A threonine stands where a short, glycine-rich loop runs into a helix on the target, a bacterial MarR family transcriptional regulator. The first strand of a 65-residue minibinder lies against it. The structures and binding effects described here are all computed, and none was measured.

Target sequence: MDATKRQITKIAREVNKLTLHTMRESGIGTGEFDLIHLVRHEPGISQKEISCRLNMDKGAVARRVASLEQKGYLIRRGNPADGRSQLLYATDKADTLKNSKASVEAAFYEWLIEELPEQEKADFLQILELLYLRSKTESRNGFPHVTKRLKDEGGRAEHPGPETLSGGEED

Starting binder sequence: MTINERKAQKALEKAKREGKVSGGVEPFFYLQIDDHQAYLLLDNGQILQIIYNDDGDILDVYPIN

Predicted structure:
């Protein structure tokens, strides 16, 4: 029986749920986010360039840009090199969507452990670092110990079929 | 549709064919984790985990809430 009860995996999954929750609260779906993300990384990109980069037809780009401009995420400027095209820029509001994976994780884990007594918190963090370094060494060397253990246990499921992986939502 | 929107639709269609979600839901947000995992938030609040093989094909999709 796995003494960890998959809790490391399950806690990491909760962090991803937090990211999804914040995106739901923003009201920005996948296509809107992809477009905002591109403009944030390439200020001054044209709608034609967006159409090519995101594999979207010109009309769909125009409608999504107009919607995002109305919502305050994008602004447009005239193109000095081509008066018929528009250059796009992300606004400060778009920055509210940029929380990095690392910062979301930090916020979650800092909150998660903050009510532990100080000695228990220190002991946990020390053990966590030990386990992290052991796992990093194992992977760097091609997982020699874990693969041997799997082989010795007679585990005959080589690669579980897609349906067998569905057990990920529970024990 | 963007590439991520297409990935979301493919995952949802697989989940619907397997009876894991209702037919009336639509994708809301696709979150790629790494080359082998993603999450899809549906408009009803349900969350699917998606597992990919090395070629980018969907191995599995299942609810996690």
């Amino acid at each position: 029986m796995d003494a960890t009860k998959r809790q490391i995996t399950k806690i990491a999954r909760e962090v991803n749920k937090l990211t999804l929750h914040t995106m739901r609260e923003s009201g920005i779906g996948t296509g809107e986010f992809d477009l905002i993300h591109l403009v944030r990384h390439e200020p001054g990109i044209s709608q034609k360039e967006i159409s090519c980069r995101l594999n979207m037809d010109k009309g769909a780009v125009a409608r999504r840009v107009a919607s995002l401009e109305q919502k305050g995420y994008l602004i447009r400027r005239g193109n000095p090199a081509d008066g018929r095209s528009q250059l796009l820029y992300a606004t400060d509001k778009a920055d509210t969507l940029k929380n990095s994976k690392a910062s979301v994780e930090a916020a979650f884990y800092e909150w998660l452990i903050e009510e532990l007594p100080e000695q228990e918190k220190a002991d946990f963090l020390q053990i966590l670092e030990l386990l992290y370094l052991r796992s990093k060494t194992e992977s760097r060397n091609g997982f020699p110990h874990v693969t041997k253990r799997l082989k010795d246990e007679g585990g005959r499921a080589e690669h579980p079929g897609p349906e067998t992986l569905s057990g990920g939502e529970e024990d | 549709m963007t590439i991520n929107e297409r990935k979301a639709q493919k995952a949802l269609e697989k989940a619907k064919r397997e009876g894991k979600v209702s037919g009336g839901v639509e994708p809301f947000f696709y979150l790629q984790i790494d080359d082998h995992q993603a999450y899809l938030l549906l408009d009803n609040g349900q969350i699917l985990q998606i597992i990919y093989n090395d070629d980018g094909d969907i191995l599995d999709v299942y609810p996690i809430n």

That threonine is the target's Thr30, which hydrogen-bonds to the backbone of the binder's Phe28 and Tyr30. The binder's sheet covers the target helix running from Arg13 to Arg24. Nearby, the binder's Thr2 and Asn4 hydrogen-bond to the target's Asp34, and its Glu5 pairs with the target's Arg64. Each candidate carries substitutions in the binder and is compared with the running best, initially the starting design.

The binder's Tyr62, on its fourth strand, rests against Ser166, Gly168 and Glu169 in the target's tail. If Y62W were the only difference from the running best, would predicted binding remain the same? No, it would decrease. Tryptophan only grazes the target's Glu163, Gly168 and Glu169, suggesting that the larger ring fits this stretch less well. Tyrosine stays.

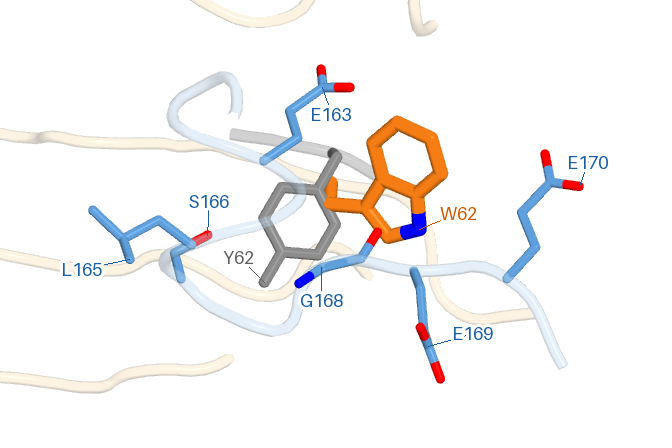
Y62W beside the target's Glu163, Ser166, Gly168 and Glu169, with the old side chain gray, the new one orange and target residues blue. These views use one predicted model apiece and draw its polar contacts as dashes; the description keeps to bonds found in a majority of the models.

The binder's Phe29, on the first strand, nestles among the target's Met23, Gly29, Thr30 and Phe33. What is the expected binding outcome of F29R? It is likely much impaired, and the candidate is dropped. No reliable bound arrangement emerges. A plausible reason is that arginine puts a charge into a largely nonpolar pocket suited to an aromatic ring.

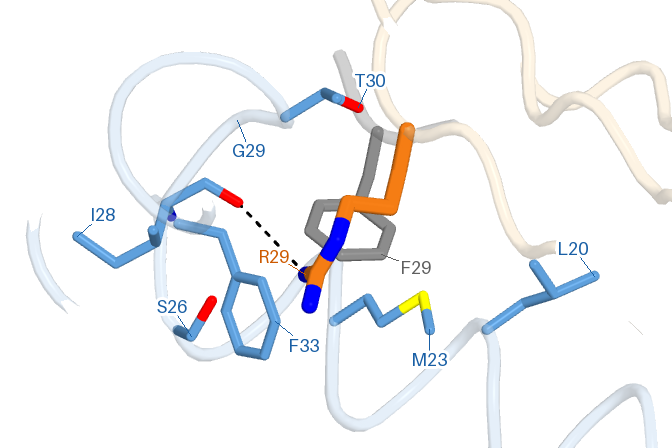
F29R among the target's Met23, Gly29, Thr30 and Phe33.

The binder's Gly45, on the third strand, only brushes the target's Arg24. How does G45D rate as a modification to predicted binding? It is beneficial, most likely. Aspartate forms a salt bridge with Arg24, and the backbone of the binder's Leu42 gains a hydrogen bond to the same arginine. Supplying a negative partner where glycine offered no side chain probably explains the gain. This candidate becomes the running best.

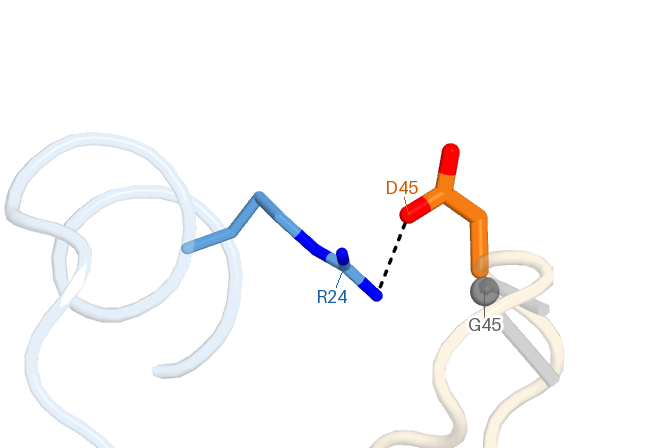
G45D beside the target's Arg24.

Asn4, in the binder's first helix, hydrogen-bonds to the target's Asp34. The binder's Phe28 leans on the target's Arg24, Gly27 and Ile28 while pairing backbones with Thr30. How do N4D and F28L together change predicted affinity? They probably lower it sharply, and neither is kept. The binder has no dependable placement. Aspartate may repel Asp34, and leucine may cover the loop less fully than a ring, but the two effects cannot be separated.

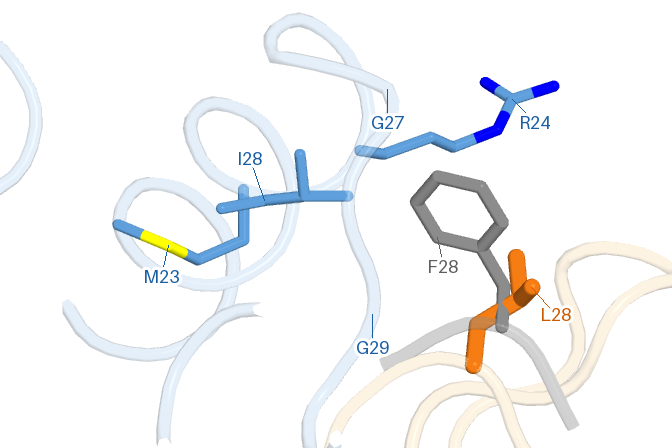
F28L near the target's Arg24, Gly27 and Ile28.

The binder's Phe29 occupies the pocket by the target's Met23 and Phe33, and its Tyr62 now touches the target's Glu169. If F29V and Y62K were the only differences, would predicted binding remain the same? No, it would decrease greatly, so both are discarded. The complex cannot be modelled with confidence. Valine is nonpolar but may be too short to fill the pocket, and losing the ring at 62 may also contribute.

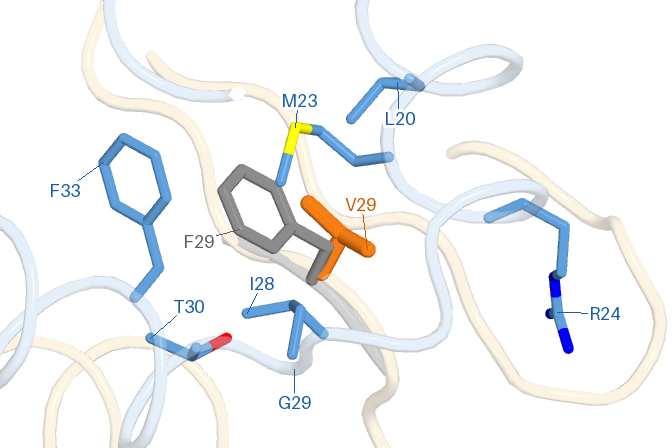
F29V laid onto the earlier design's pose, near the target's Met23, Thr30 and Phe33.

Alongside Phe29 in its pocket, the binder's Ile47, on the third strand, lies against the target's Lys17 and Leu20. What binding outcome is expected from F29L with I47D? Binding is likely severely impaired, and the running best stands. No convincing docked structure results. Leucine lacks the ring's broad face, while aspartate, though near Lys17, would press a charge against nonpolar Leu20. Either could be responsible.

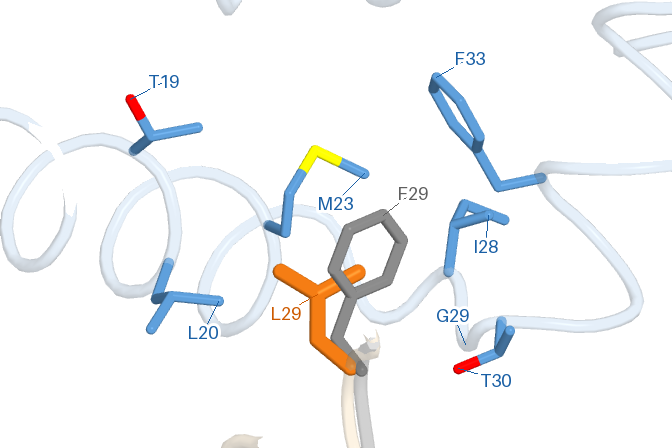
F29L superimposed on the earlier design's pose, with the target's Leu20, Met23 and Phe33.

Ile3, in the binder's first helix, skims the target's Leu54, and the binder's loop residue Asp43 skims the target's Arg24. How do I3E and D43K rate for predicted binding? They are neutral, most likely, and are not adopted. Glu3 makes no lasting contact, while Lys43 hydrogen-bonds to Arg24 through its backbone, which may explain why reversing the charge is tolerated. The binder's Phe28 gains contact with the target's Gly29, and its Tyr30 stops nestling against Thr30.

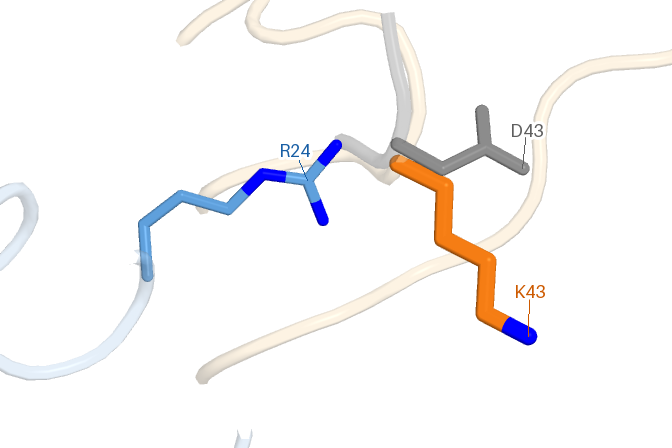
D43K beside the target's Arg24.

On the first strand, the binder's Tyr30 both rests on the target's Thr30 and bonds to it through the backbone, while the binder's Ile33 touches the target's Asn16. How do Y30R and I33L change predicted affinity? They probably lower it, and both are set aside. Arg30 keeps the backbone bond but loses the close fit against Thr30. Leu33 still touches Asn16, and the binder's Tyr39 picks up the target's Leu20. Losing the ring could matter, although neither substitution is tested alone.

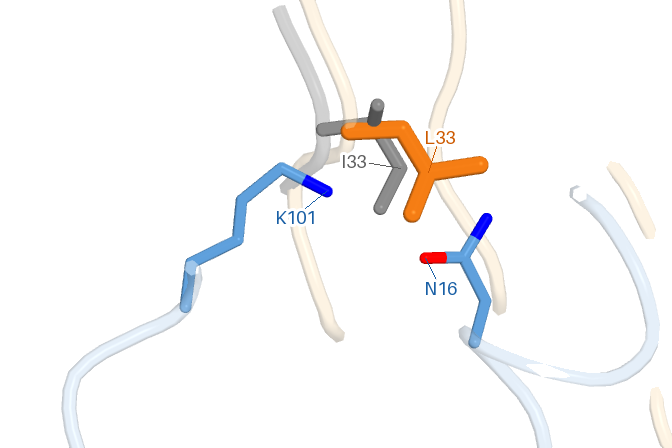
I33L with the target's Asn16 and Lys101.

The binder's Leu41, on the second strand, sits against the target's Leu20 and Arg24, close to the pocket holding the binder's Phe29. If F29M and L41K were the only differences, would predicted binding remain the same? No, it would fall steeply, and the candidate is rejected. Its position on the target is uncertain. Flexible methionine may replace the ring poorly, and lysine would bring a positive charge beside both a leucine and an arginine. The blame cannot be divided.

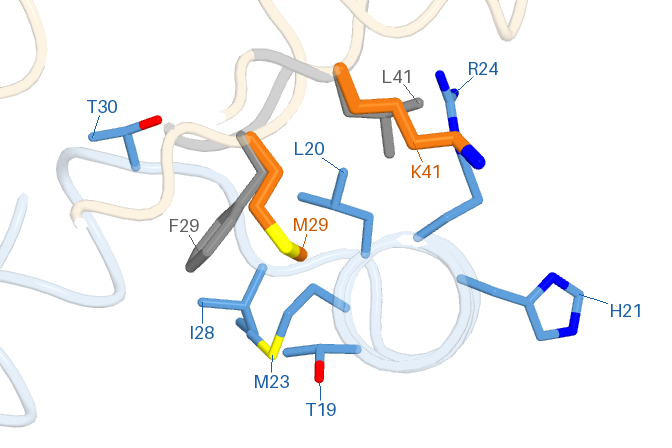
F29M and L41K laid onto the earlier design's pose, near the target's Leu20, Met23 and Arg24.

The binder's terminal Met1 lightly touches the target's Leu54, Asn55 and Met56. What is the expected binding outcome of M1I? It is likely comparable to the running best. Isoleucine makes the same glancing contacts, apparently too faint for its shape to matter. Methionine is retained.

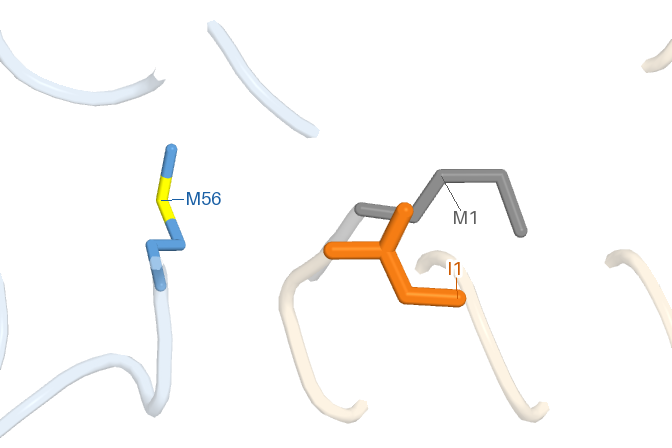
M1I near the target's Met56.

The binder's Asp45 holds a salt bridge with the target's Arg24. How does D45E rate for predicted binding? It is neutral, most likely. Glutamate preserves the bridge, although the backbone bond from the binder's Leu42 to Arg24 disappears. The negative charge therefore seems more important than side-chain length or that extra bond. Aspartate stays.

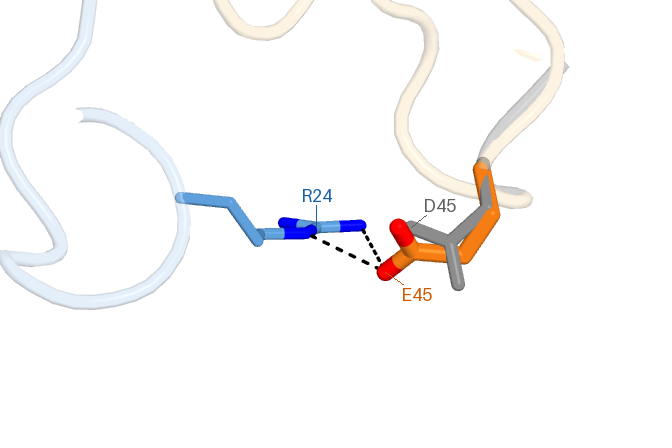
D45E beside the target's Arg24.

The binder's Met1 still sits at the fringe of the target's Leu54, Asn55 and Met56. How does M1H change predicted affinity? It probably leaves it unchanged, and is not carried forward. Histidine grazes the same residues. With a polar ring doing about as well as either nonpolar chain, this position appears to contribute little.

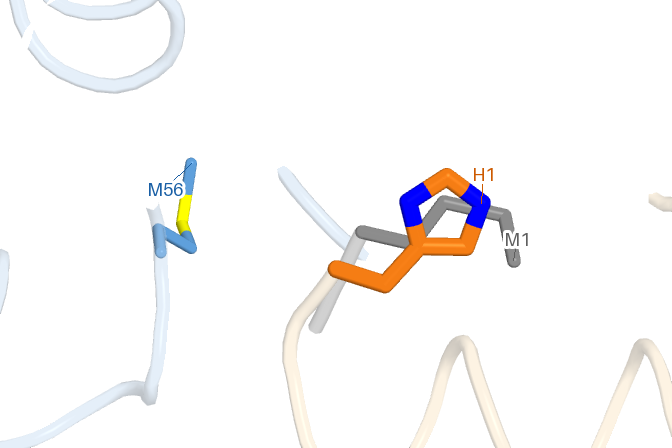
M1H near the target's Met56.

Neither the binder's Lys20, in a loop, nor its Leu59, on the fourth strand, consistently touches the target in the running best. If K20Q and L59N were the only differences, would predicted binding remain the same? Yes, approximately. Both replacements also stay clear of the target, which probably accounts for the result. Neither is kept.

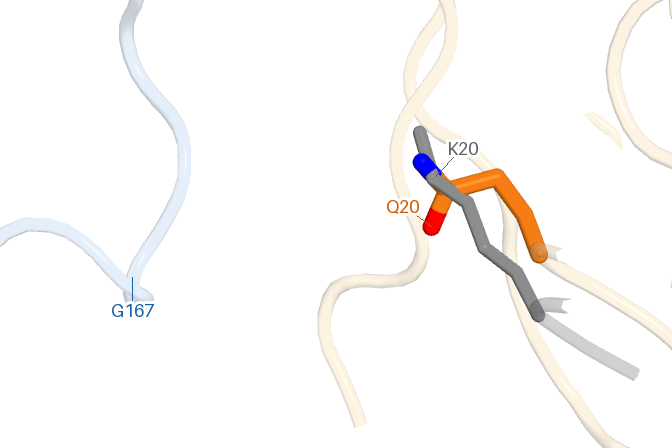
K20Q with the target's Gly167.

Ile51, on the binder's third strand, has no regular target partner, and the binder's terminal Asn65 just reaches the target's Asp171. What binding outcome is expected from I51T with N65D? Binding is likely improved, and the pair joins the running best. Thr51 remains out of contact, while Asp65 forms a salt bridge and a backbone hydrogen bond with the target's Lys17. The bond from the binder's Leu42 to Arg24 is lost. The new charge pair is an attractive explanation, but no candidate isolates it.

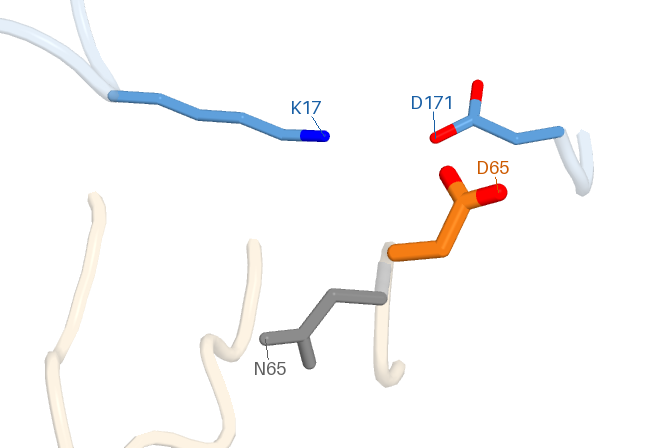
N65D with the target's Lys17 and Asp171.

The binder's Tyr39, on the second strand, lies against the target's Arg13 and Asn16, while its Gln46, on the third, makes no persistent contact. How do Y39M and Q46E rate for predicted binding? They are beneficial, most likely, and both are carried forward. Met39 keeps the old contacts and adds the target's Leu20, while Glu46 still has no partner. The binder's Leu31 gains contact with Asn16, and its Tyr62 hydrogen-bonds to Arg13 and meets the target's Gly167. A flexible chain may let the sheet settle more snugly, though the added negative charge could also help.

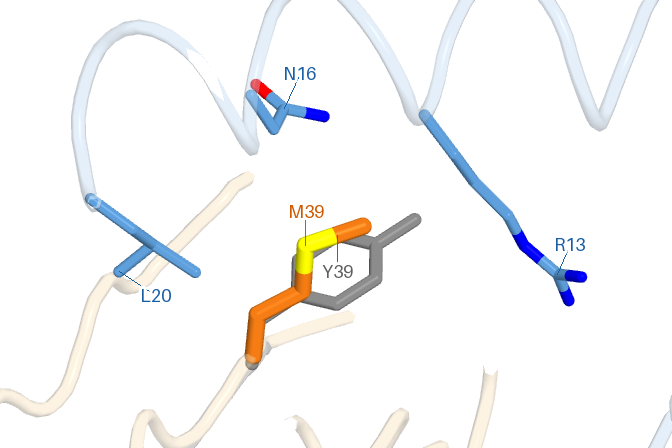
Y39M against the target's Arg13, Asn16 and Leu20.

Near the binder's end, Ile64 rests on the target's Arg13. How does I64V change predicted affinity? It probably leaves it unchanged. Valine keeps that contact, and the binder's Tyr62 additionally touches the target's Glu170. The shorter chain seems sufficient but offers no clear advantage, so isoleucine remains.

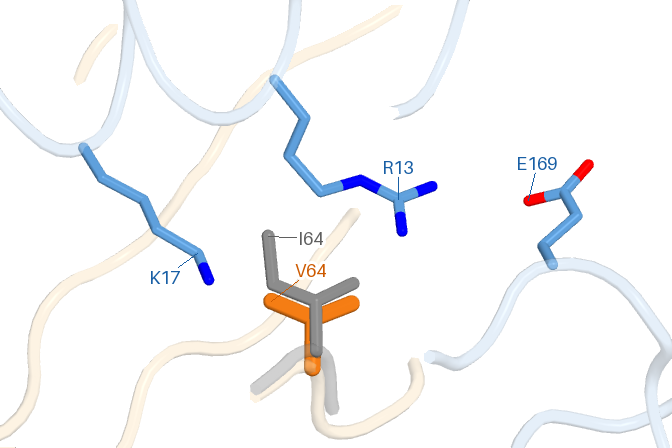
I64V with the target's Arg13, Lys17 and Glu169.

The binder's His36 sits in a loop away from the target. If H36N were the only difference, would predicted binding remain the same? Yes, it would stay about level. Asparagine is likewise out of reach, and the binder's Tyr62 loses its contact with the target's Gly167 at no evident cost. The substitution is left behind.

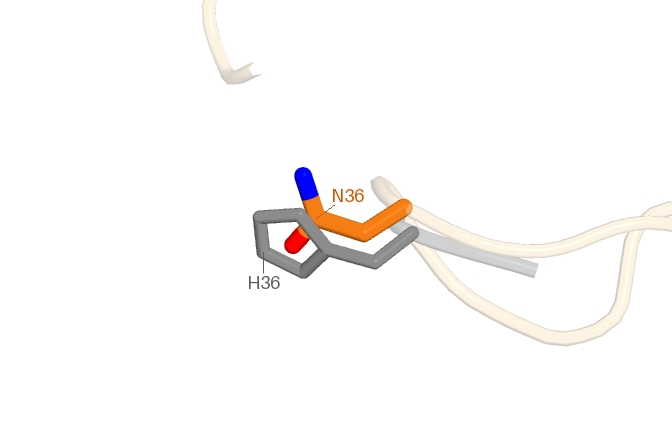
H36N, with no target residue close enough to be drawn.

The binder's Gly23, in another loop, also lacks a stable target contact. What is the expected binding outcome of G23E? It is likely comparable, and glycine stays. Glutamate finds no partner. The binder's Tyr30 settles against the target's Thr30 again and its Leu42 regains the backbone bond to Arg24, but these shifts bring no clear predicted benefit.

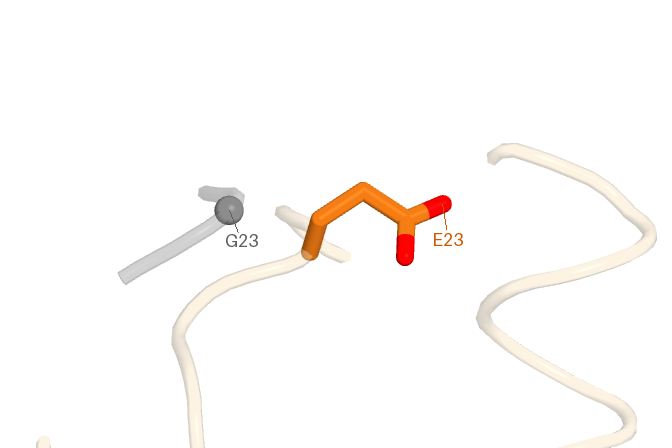
G23E, shown without any nearby target residue.

The binder's Gln49, on the third strand, hydrogen-bonded to the target's Arg13 at the start but now only brushes it. How does Q49H rate for predicted binding? It is neutral, most likely. Histidine makes a similarly faint contact, so little seems to be gained or lost. Glutamine is retained.

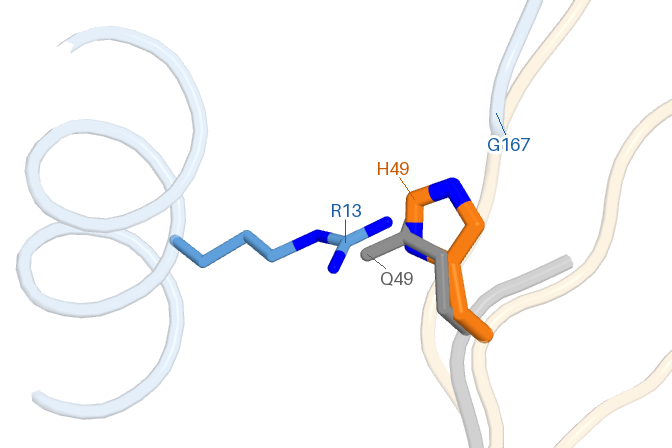
Q49H near the target's Arg13 and Gly167.

The best design overall carries Y39M, G45D, Q46E, I51T and N65D. It is predicted to bind far better than the starting design, and its interface is modelled with confidence.

Final binder sequence: MTINERKAQKALEKAKREGKVSGGVEPFFYLQIDDHQAMLLLDNDEILQITYNDDGDILDVYPID

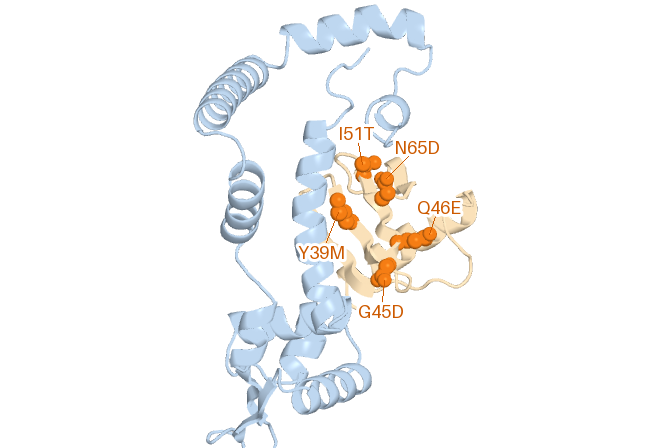
The whole final complex, with the target pale blue, the binder pale orange and side chains that differ from the start as orange spheres.

For this target, the predictions favor a first strand that hydrogen-bonds to the target's Thr30 and presents phenylalanine at binder position 29 to the pocket by Met23 and Phe33. Every candidate lacking that ring fares far worse, although only arginine is tried alone. The favored designs also keep aromatic residues at binder positions 28 and 30, and nonpolar chains at 31, 39, 41 and 47 around the target's Leu20. The binder's Thr2 and Asn4 supply neutral hydrogen-bonding partners for the target's Asp34, and its Glu5 meets Arg64.

At the edge, the predictions favor an acid at binder position 45, either aspartate or glutamate, facing the target's Arg24. They prefer tyrosine to tryptophan at 62. Met39 and Asp65 are promising, but each arrives with a second substitution, and Asp65 keeps only its backbone bond to Lys17 in the final model. Binder positions 1, 23, 36, 49 and 64 tolerate the replacements tried. The predictions argue against a charge in the Phe29 pocket and, less certainly, against smaller side chains there, charges beside the target's Leu20 or an acid facing its Asp34.